A tyrosine on one strand of ribosomal protein bL25, the target, lies against several hydrophobic side chains of the starting nanobody. Nearby strands offer aspartates and backbone groups for hydrogen bonding. Every structure and outcome here is a model's prediction, with no laboratory measurement behind it.

Target: MSTKIAAELRSDFGKGAARQARRDEKIPAVIYGQGSEPVHVLLPARETTLAIRGQAAAELILDIEGTERKVVVKDIQRDPLKQIVEHLDLLVAA

Starting nanobody: DVQLVESGGGLVQPGGSLRLSCAASESIVSLYTMAWYRQGPGEQRELVAVIFRNGGTYYADSVKGRFTISRDNAKNMVYLLMSNLRPEDTAVYYCNRPGRGPWGQGTQVTVSS

Numbering is sequential along each chain, not an antibody scheme. All edits are to the binder.

## Candidate 1: position 54

By the model's reckoning, the p.Asn54Phe variant is a far weaker binder than the running best, the starting design. Asn54, in CDR2, hydrogen-bonds to the backbone of target Lys74. A phenyl ring cannot make that bond, which may explain why no reliable complex emerges.

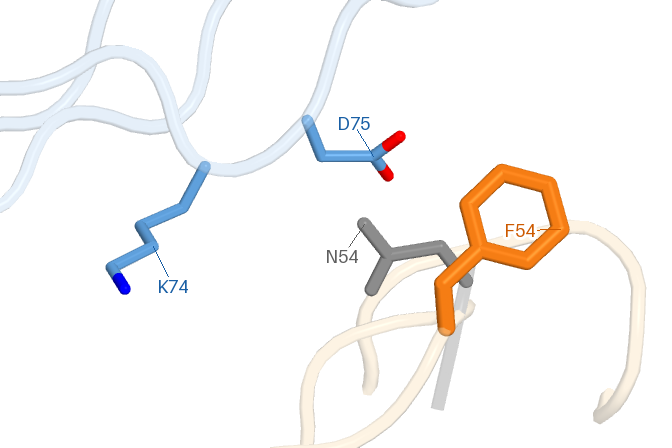
p.Asn54Phe near target Lys74 and Asp75, with the old side chain gray, the new one orange and target residues blue. Each close-up shows one of several predicted models, with close polar atoms joined by dashes; the discussion ignores those that don't recur across predictions.

## Candidate 2: position 53

The p.Arg53Ser variant is expected to bind more strongly and becomes the running best. In CDR2, arginine forms a salt bridge with target Asp75 and bonds to the backbone of Ile76. Serine instead hydrogen-bonds to Asp75 through both backbone and side chain. Binder Asn54 now also bonds to target Asp75, and binder Thr33 to target Gln77, suggesting that the short hydroxyl side chain lets its neighbors settle closer.

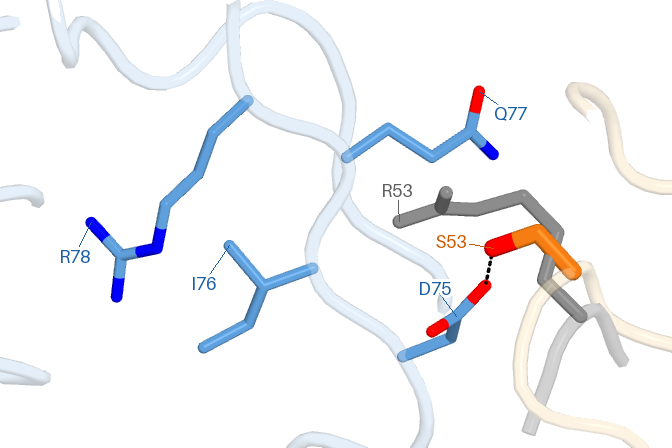
p.Arg53Ser beside target Asp75, Ile76 and Gln77.

## Candidate 3: position 99

With p.Gly99Val, predicted engagement fades. Gly99, in CDR3, only grazes the target, whereas valine rests on target His87. However, binder Leu47 loses target Pro38, and Asn54 trades its side-chain bond to target Asp75 for a backbone one. The added bulk may unsettle the wider interface.

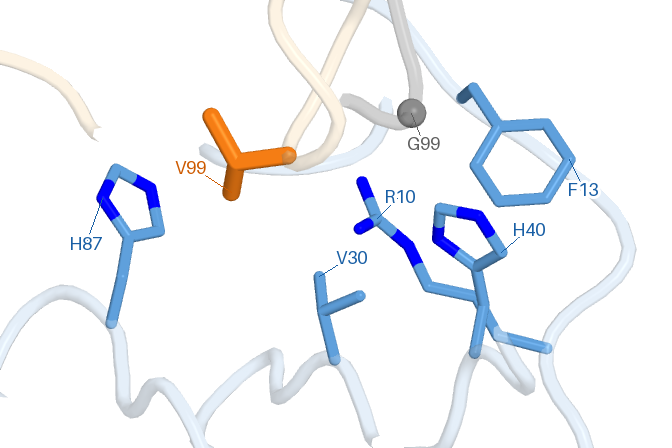
p.Gly99Val among target Arg10, Phe13, His40 and His87.

## Candidate 4: positions 53 and 99

The computed affinity conferred by p.Ser53Gly with p.Gly99Met trails that of the running best. Gly53 keeps the backbone bond to target Asp75 but loses the hydroxyl bond and the contact with Gln77. Met99, like valine, reaches target His87. Either edit could be responsible.

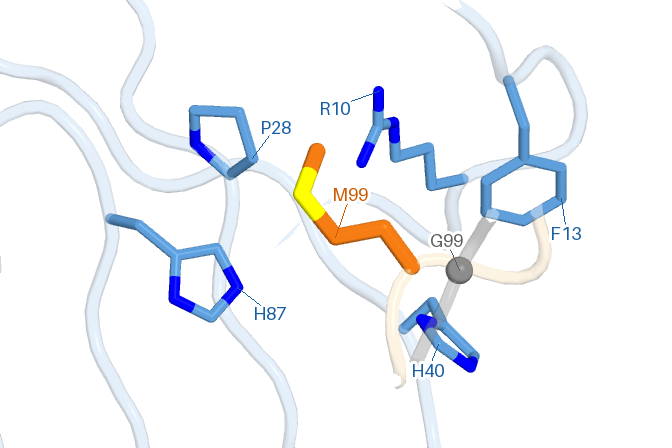
p.Gly99Met among target Arg10, Phe13, His40 and His87.

## Candidate 5: position 58

The model judges p.Tyr58Ser a far weaker binder than the running best. This CDR2 tyrosine lies against target Tyr32, Gly33 and Leu91 and hydrogen-bonds to the Gly33 backbone. Serine keeps a hydroxyl but probably lacks the reach and surface for either job, and the model cannot place the variant dependably.

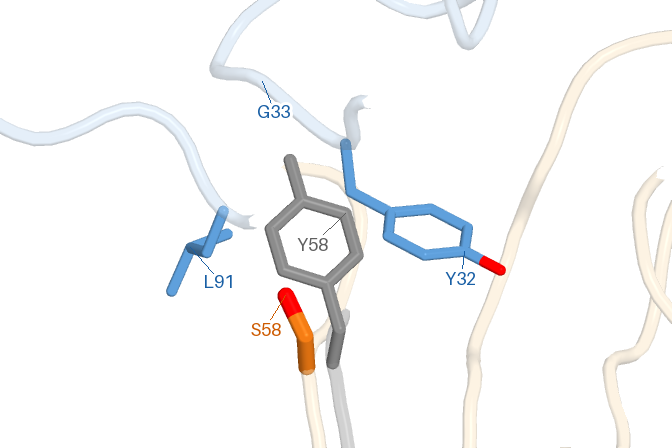
p.Tyr58Ser near target Tyr32, Gly33 and Leu91.

## Candidate 6: positions 100 and 101

Together, p.Arg100Glu and p.Gly101Arg should give stronger predicted binding, and both pass into the running best. These CDR3 positions previously made almost no contact. Glu100 now meets target Gly14 and bonds to the backbone of Lys15, while Arg101 lies against target Phe13 and Gly14. Binder Gly99 adds a backbone-to-backbone bond with target Gly14. Glutamate plausibly suits the lysine's surroundings, but the edits' shares cannot be separated.

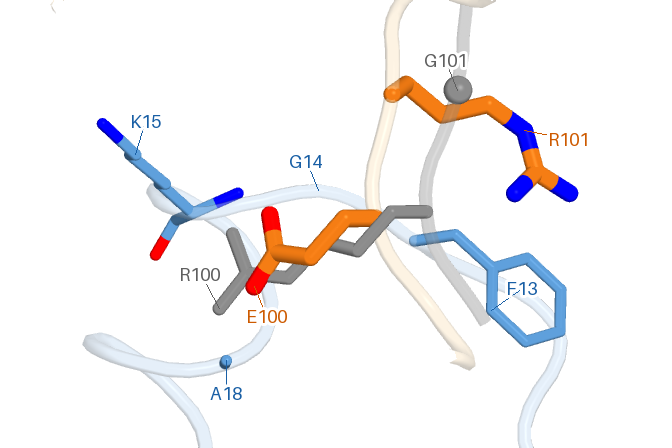
p.Arg100Glu and p.Gly101Arg beside target Phe13, Gly14 and Lys15.

## Candidate 7: positions 53 and 100

With p.Ser53Arg and p.Glu100Pro, modelled engagement falls sharply. Arg53 restores the salt bridge with target Asp75, yet binder Phe52 loses that aspartate and Tyr58 loses its bond to target Gly33. Pro100 touches target Phe13 but gives up the bond to Lys15. Both edits may contribute.

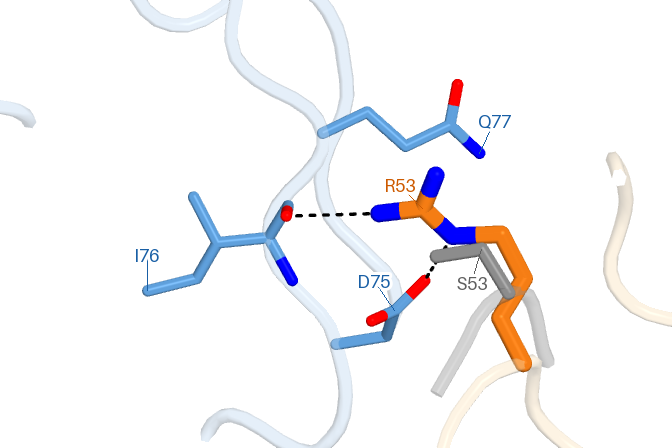
p.Ser53Arg beside target Asp75, Ile76 and Gln77.

## Candidate 8: positions 53 and 98

The predicted affinity of p.Ser53His with p.Pro98Thr is below that of the running best. Histidine keeps both bonds to target Asp75 and adds packing there and on Gln77. In CDR3, Thr98 is as peripheral as proline. Binder Arg101 loses target Gly14, but the contacts offer little further explanation.

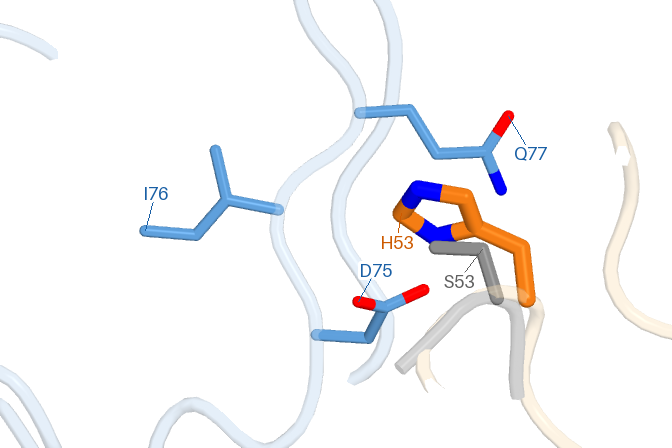
p.Ser53His beside target Asp75, Ile76 and Gln77.

## Candidate 9: position 98

By the model's estimate, p.Pro98Asn binds far more weakly than the running best. Proline only skims target Val30, Tyr32 and His40. Asparagine bonds to target Gln77 and touches His87, but the nanobody shifts, and its Tyr58 loses target Tyr32 and the Gly33 bond. Proline's rigid ring may help hold CDR3 in shape.

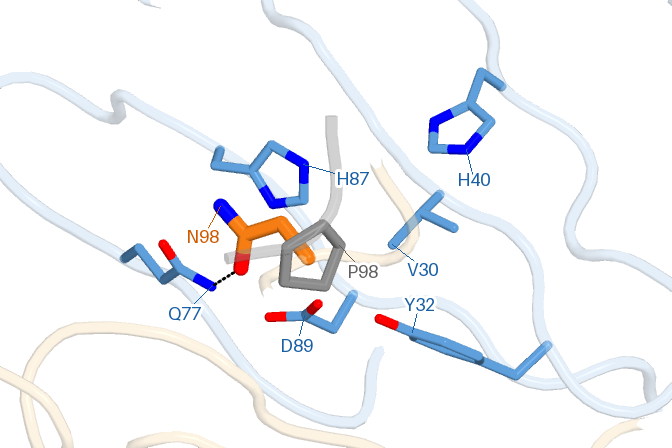
p.Pro98Asn among target Tyr32, Gln77 and His87.

## Candidate 10: positions 33 and 53

The variant carrying p.Thr33Pro and p.Ser53Gly is expected to show much weaker binding. In CDR1, Pro33 still touches target Asp89 but loses threonine's hydrogen bond to it. Gly53 loses the side-chain bond to target Asp75. Each edit removes a hydroxyl from an aspartate, so neither can be singled out.

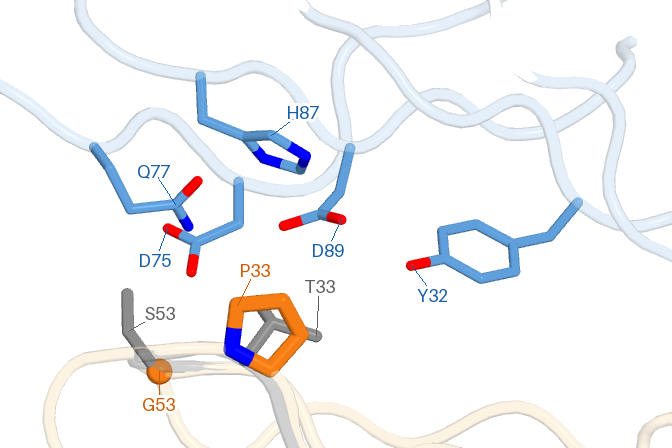
p.Thr33Pro and p.Ser53Gly near target Asp75, Gln77 and Asp89.

## Candidate 11: position 33

With p.Thr33His, predicted engagement drops steeply, and no credible binding arrangement appears. Histidine can donate a hydrogen bond, but its ring is probably too large for the space where threonine meets target Asp89.

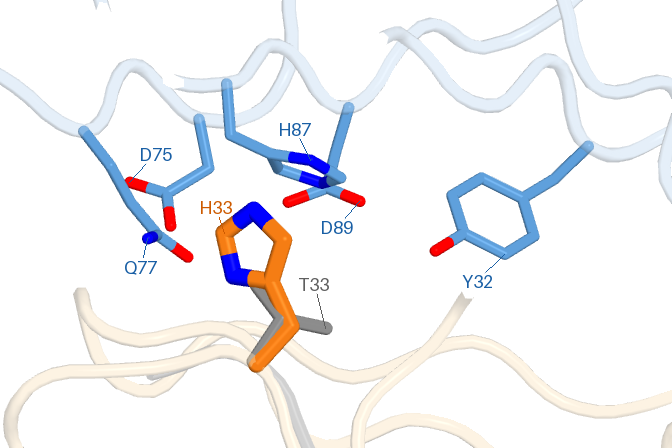
p.Thr33His, laid onto the earlier design's pose, near target Tyr32, Asp75 and Asp89.

## Candidate 12: positions 54 and 100

The computed affinity from p.Asn54Ser with p.Glu100Arg falls short of the running best. Ser54 bonds to target Asp75 but loses the Lys74 backbone. Arg100 merely brushes target Ala18, and binder Gly99 and Arg101 both let go of target Gly14. Two patches suffer at once, leaving the cause unresolved.

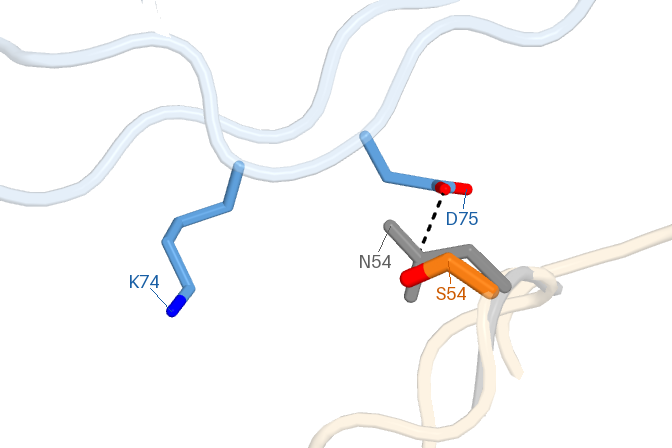
p.Asn54Ser beside target Lys74 and Asp75.

## Candidate 13: position 53

The model rates p.Ser53Val a weaker binder than the running best. Valine keeps the backbone bond to target Asp75 and touches Gln77, but offers the carboxylate no hydroxyl. CDR3 contacts with target Gly14 also lapse. Alongside the arginine result, this suggests that the position prefers a small hydrogen-bond donor.

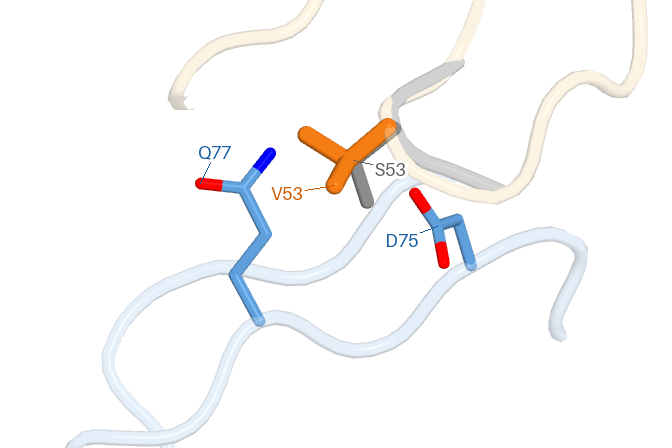
p.Ser53Val beside target Asp75 and Gln77.

## Candidate 14: position 32

The p.Tyr32Trp variant is predicted to bind more strongly and becomes the running best. Either aromatic residue at this CDR1 position only grazes target Gln77. Binder Arg97 gains a hydrogen bond to that glutamine, though it also approaches the like-charged target Arg22. The benefit may be indirect, as tryptophan's own contacts do not explain it.

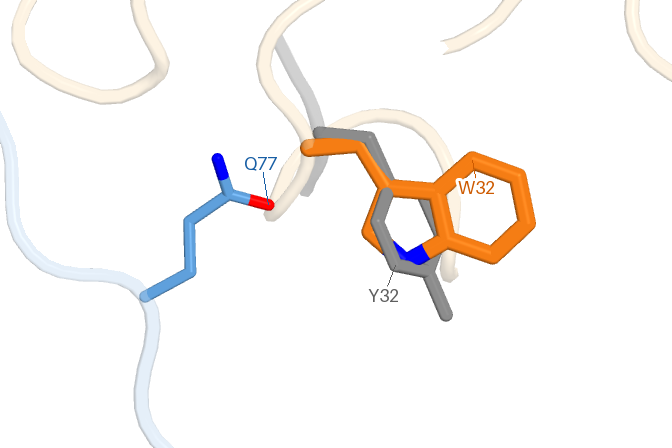
p.Tyr32Trp near target Gln77.

## Candidate 15: positions 32 and 99

With p.Trp32Tyr and p.Gly99Asp, modelled engagement declines steeply. Asp99 keeps the backbone bond to target Gly14 and adds a salt bridge with Arg10, a bond to His87 and contact with Phe13. Meanwhile, binder Arg97 loses target Gln77, and Leu47 loses target Glu37. Reverting to tyrosine surrenders the previous gain, and aspartate, despite its contacts, may deepen the loss.

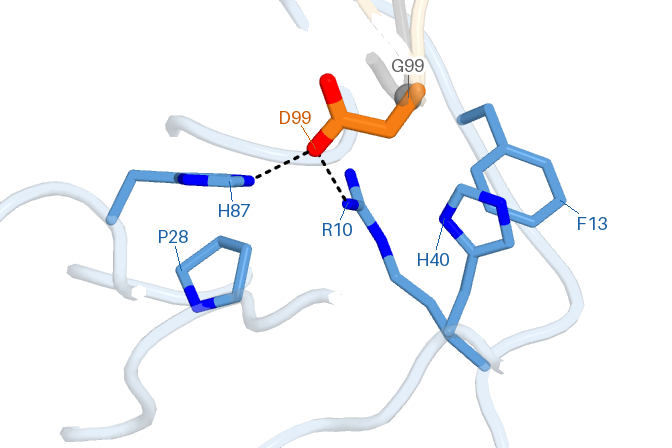
p.Gly99Asp among target Arg10, Phe13 and His87.

## Candidate 16: positions 53 and 98

The predicted affinity conferred by p.Ser53Asn with p.Pro98Tyr lies far below that of the running best. No trustworthy complex forms, so new contacts cannot be read. Asparagine may disturb the bonds to target Asp75, or tyrosine may crowd the surface that proline skims.

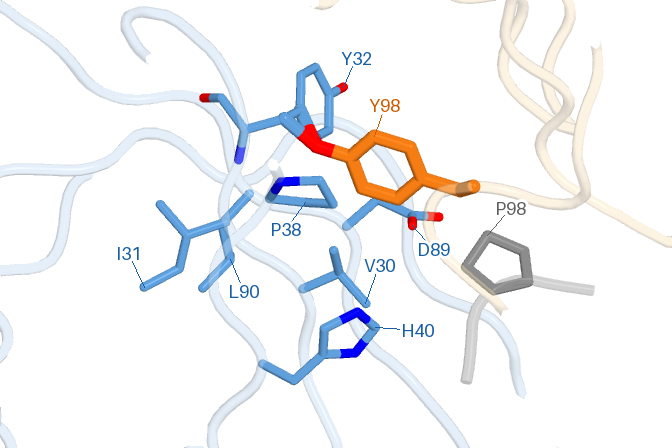
p.Pro98Tyr near target Val30, Tyr32 and His40.

## What the target asks of a binder

The best design is candidate 14, carrying p.Tyr32Trp, p.Arg53Ser, p.Arg100Glu and p.Gly101Arg. It is predicted to bind far better than the start, with a confidently modelled interface.

Final nanobody: DVQLVESGGGLVQPGGSLRLSCAASESIVSLWTMAWYRQGPGEQRELVAVIFSNGGTYYADSVKGRFTISRDNAKNMVYLLMSNLRPEDTAVYYCNRPGERPWGQGTQVTVSS

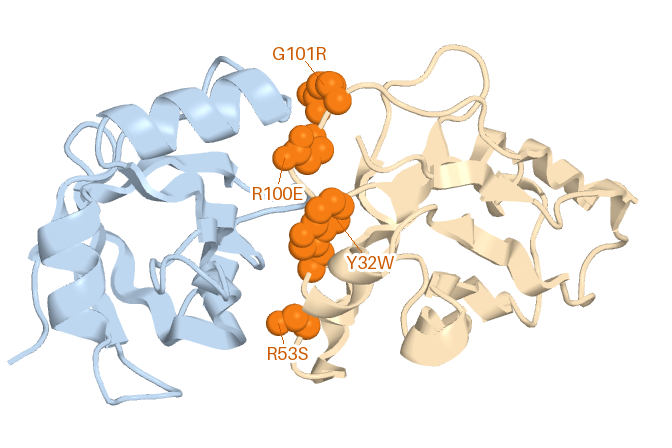
The final complex, with the target pale blue, the binder pale orange and side chains that differ from the start as orange spheres.

The predictions favor hydrophobic cover for target Tyr32, supplied by binder Leu47, Val50, Phe52 and Tyr58. They favor compact hydrogen-bonding side chains at the target's aspartates: Thr33 at Asp89, and Ser53 and Asn54 at Asp75. Binder Glu100 and Arg101 together extend the interface to the target's Phe13 to Lys15 stretch, while Trp32 seems to help indirectly.

They disfavor bulky rings at binder positions 33 and 54, arginine or valine at 53, and serine at 58. Pro98 and Gly99 appear best retained, since every candidate replacing either fares worse in the model, even when it gains contacts.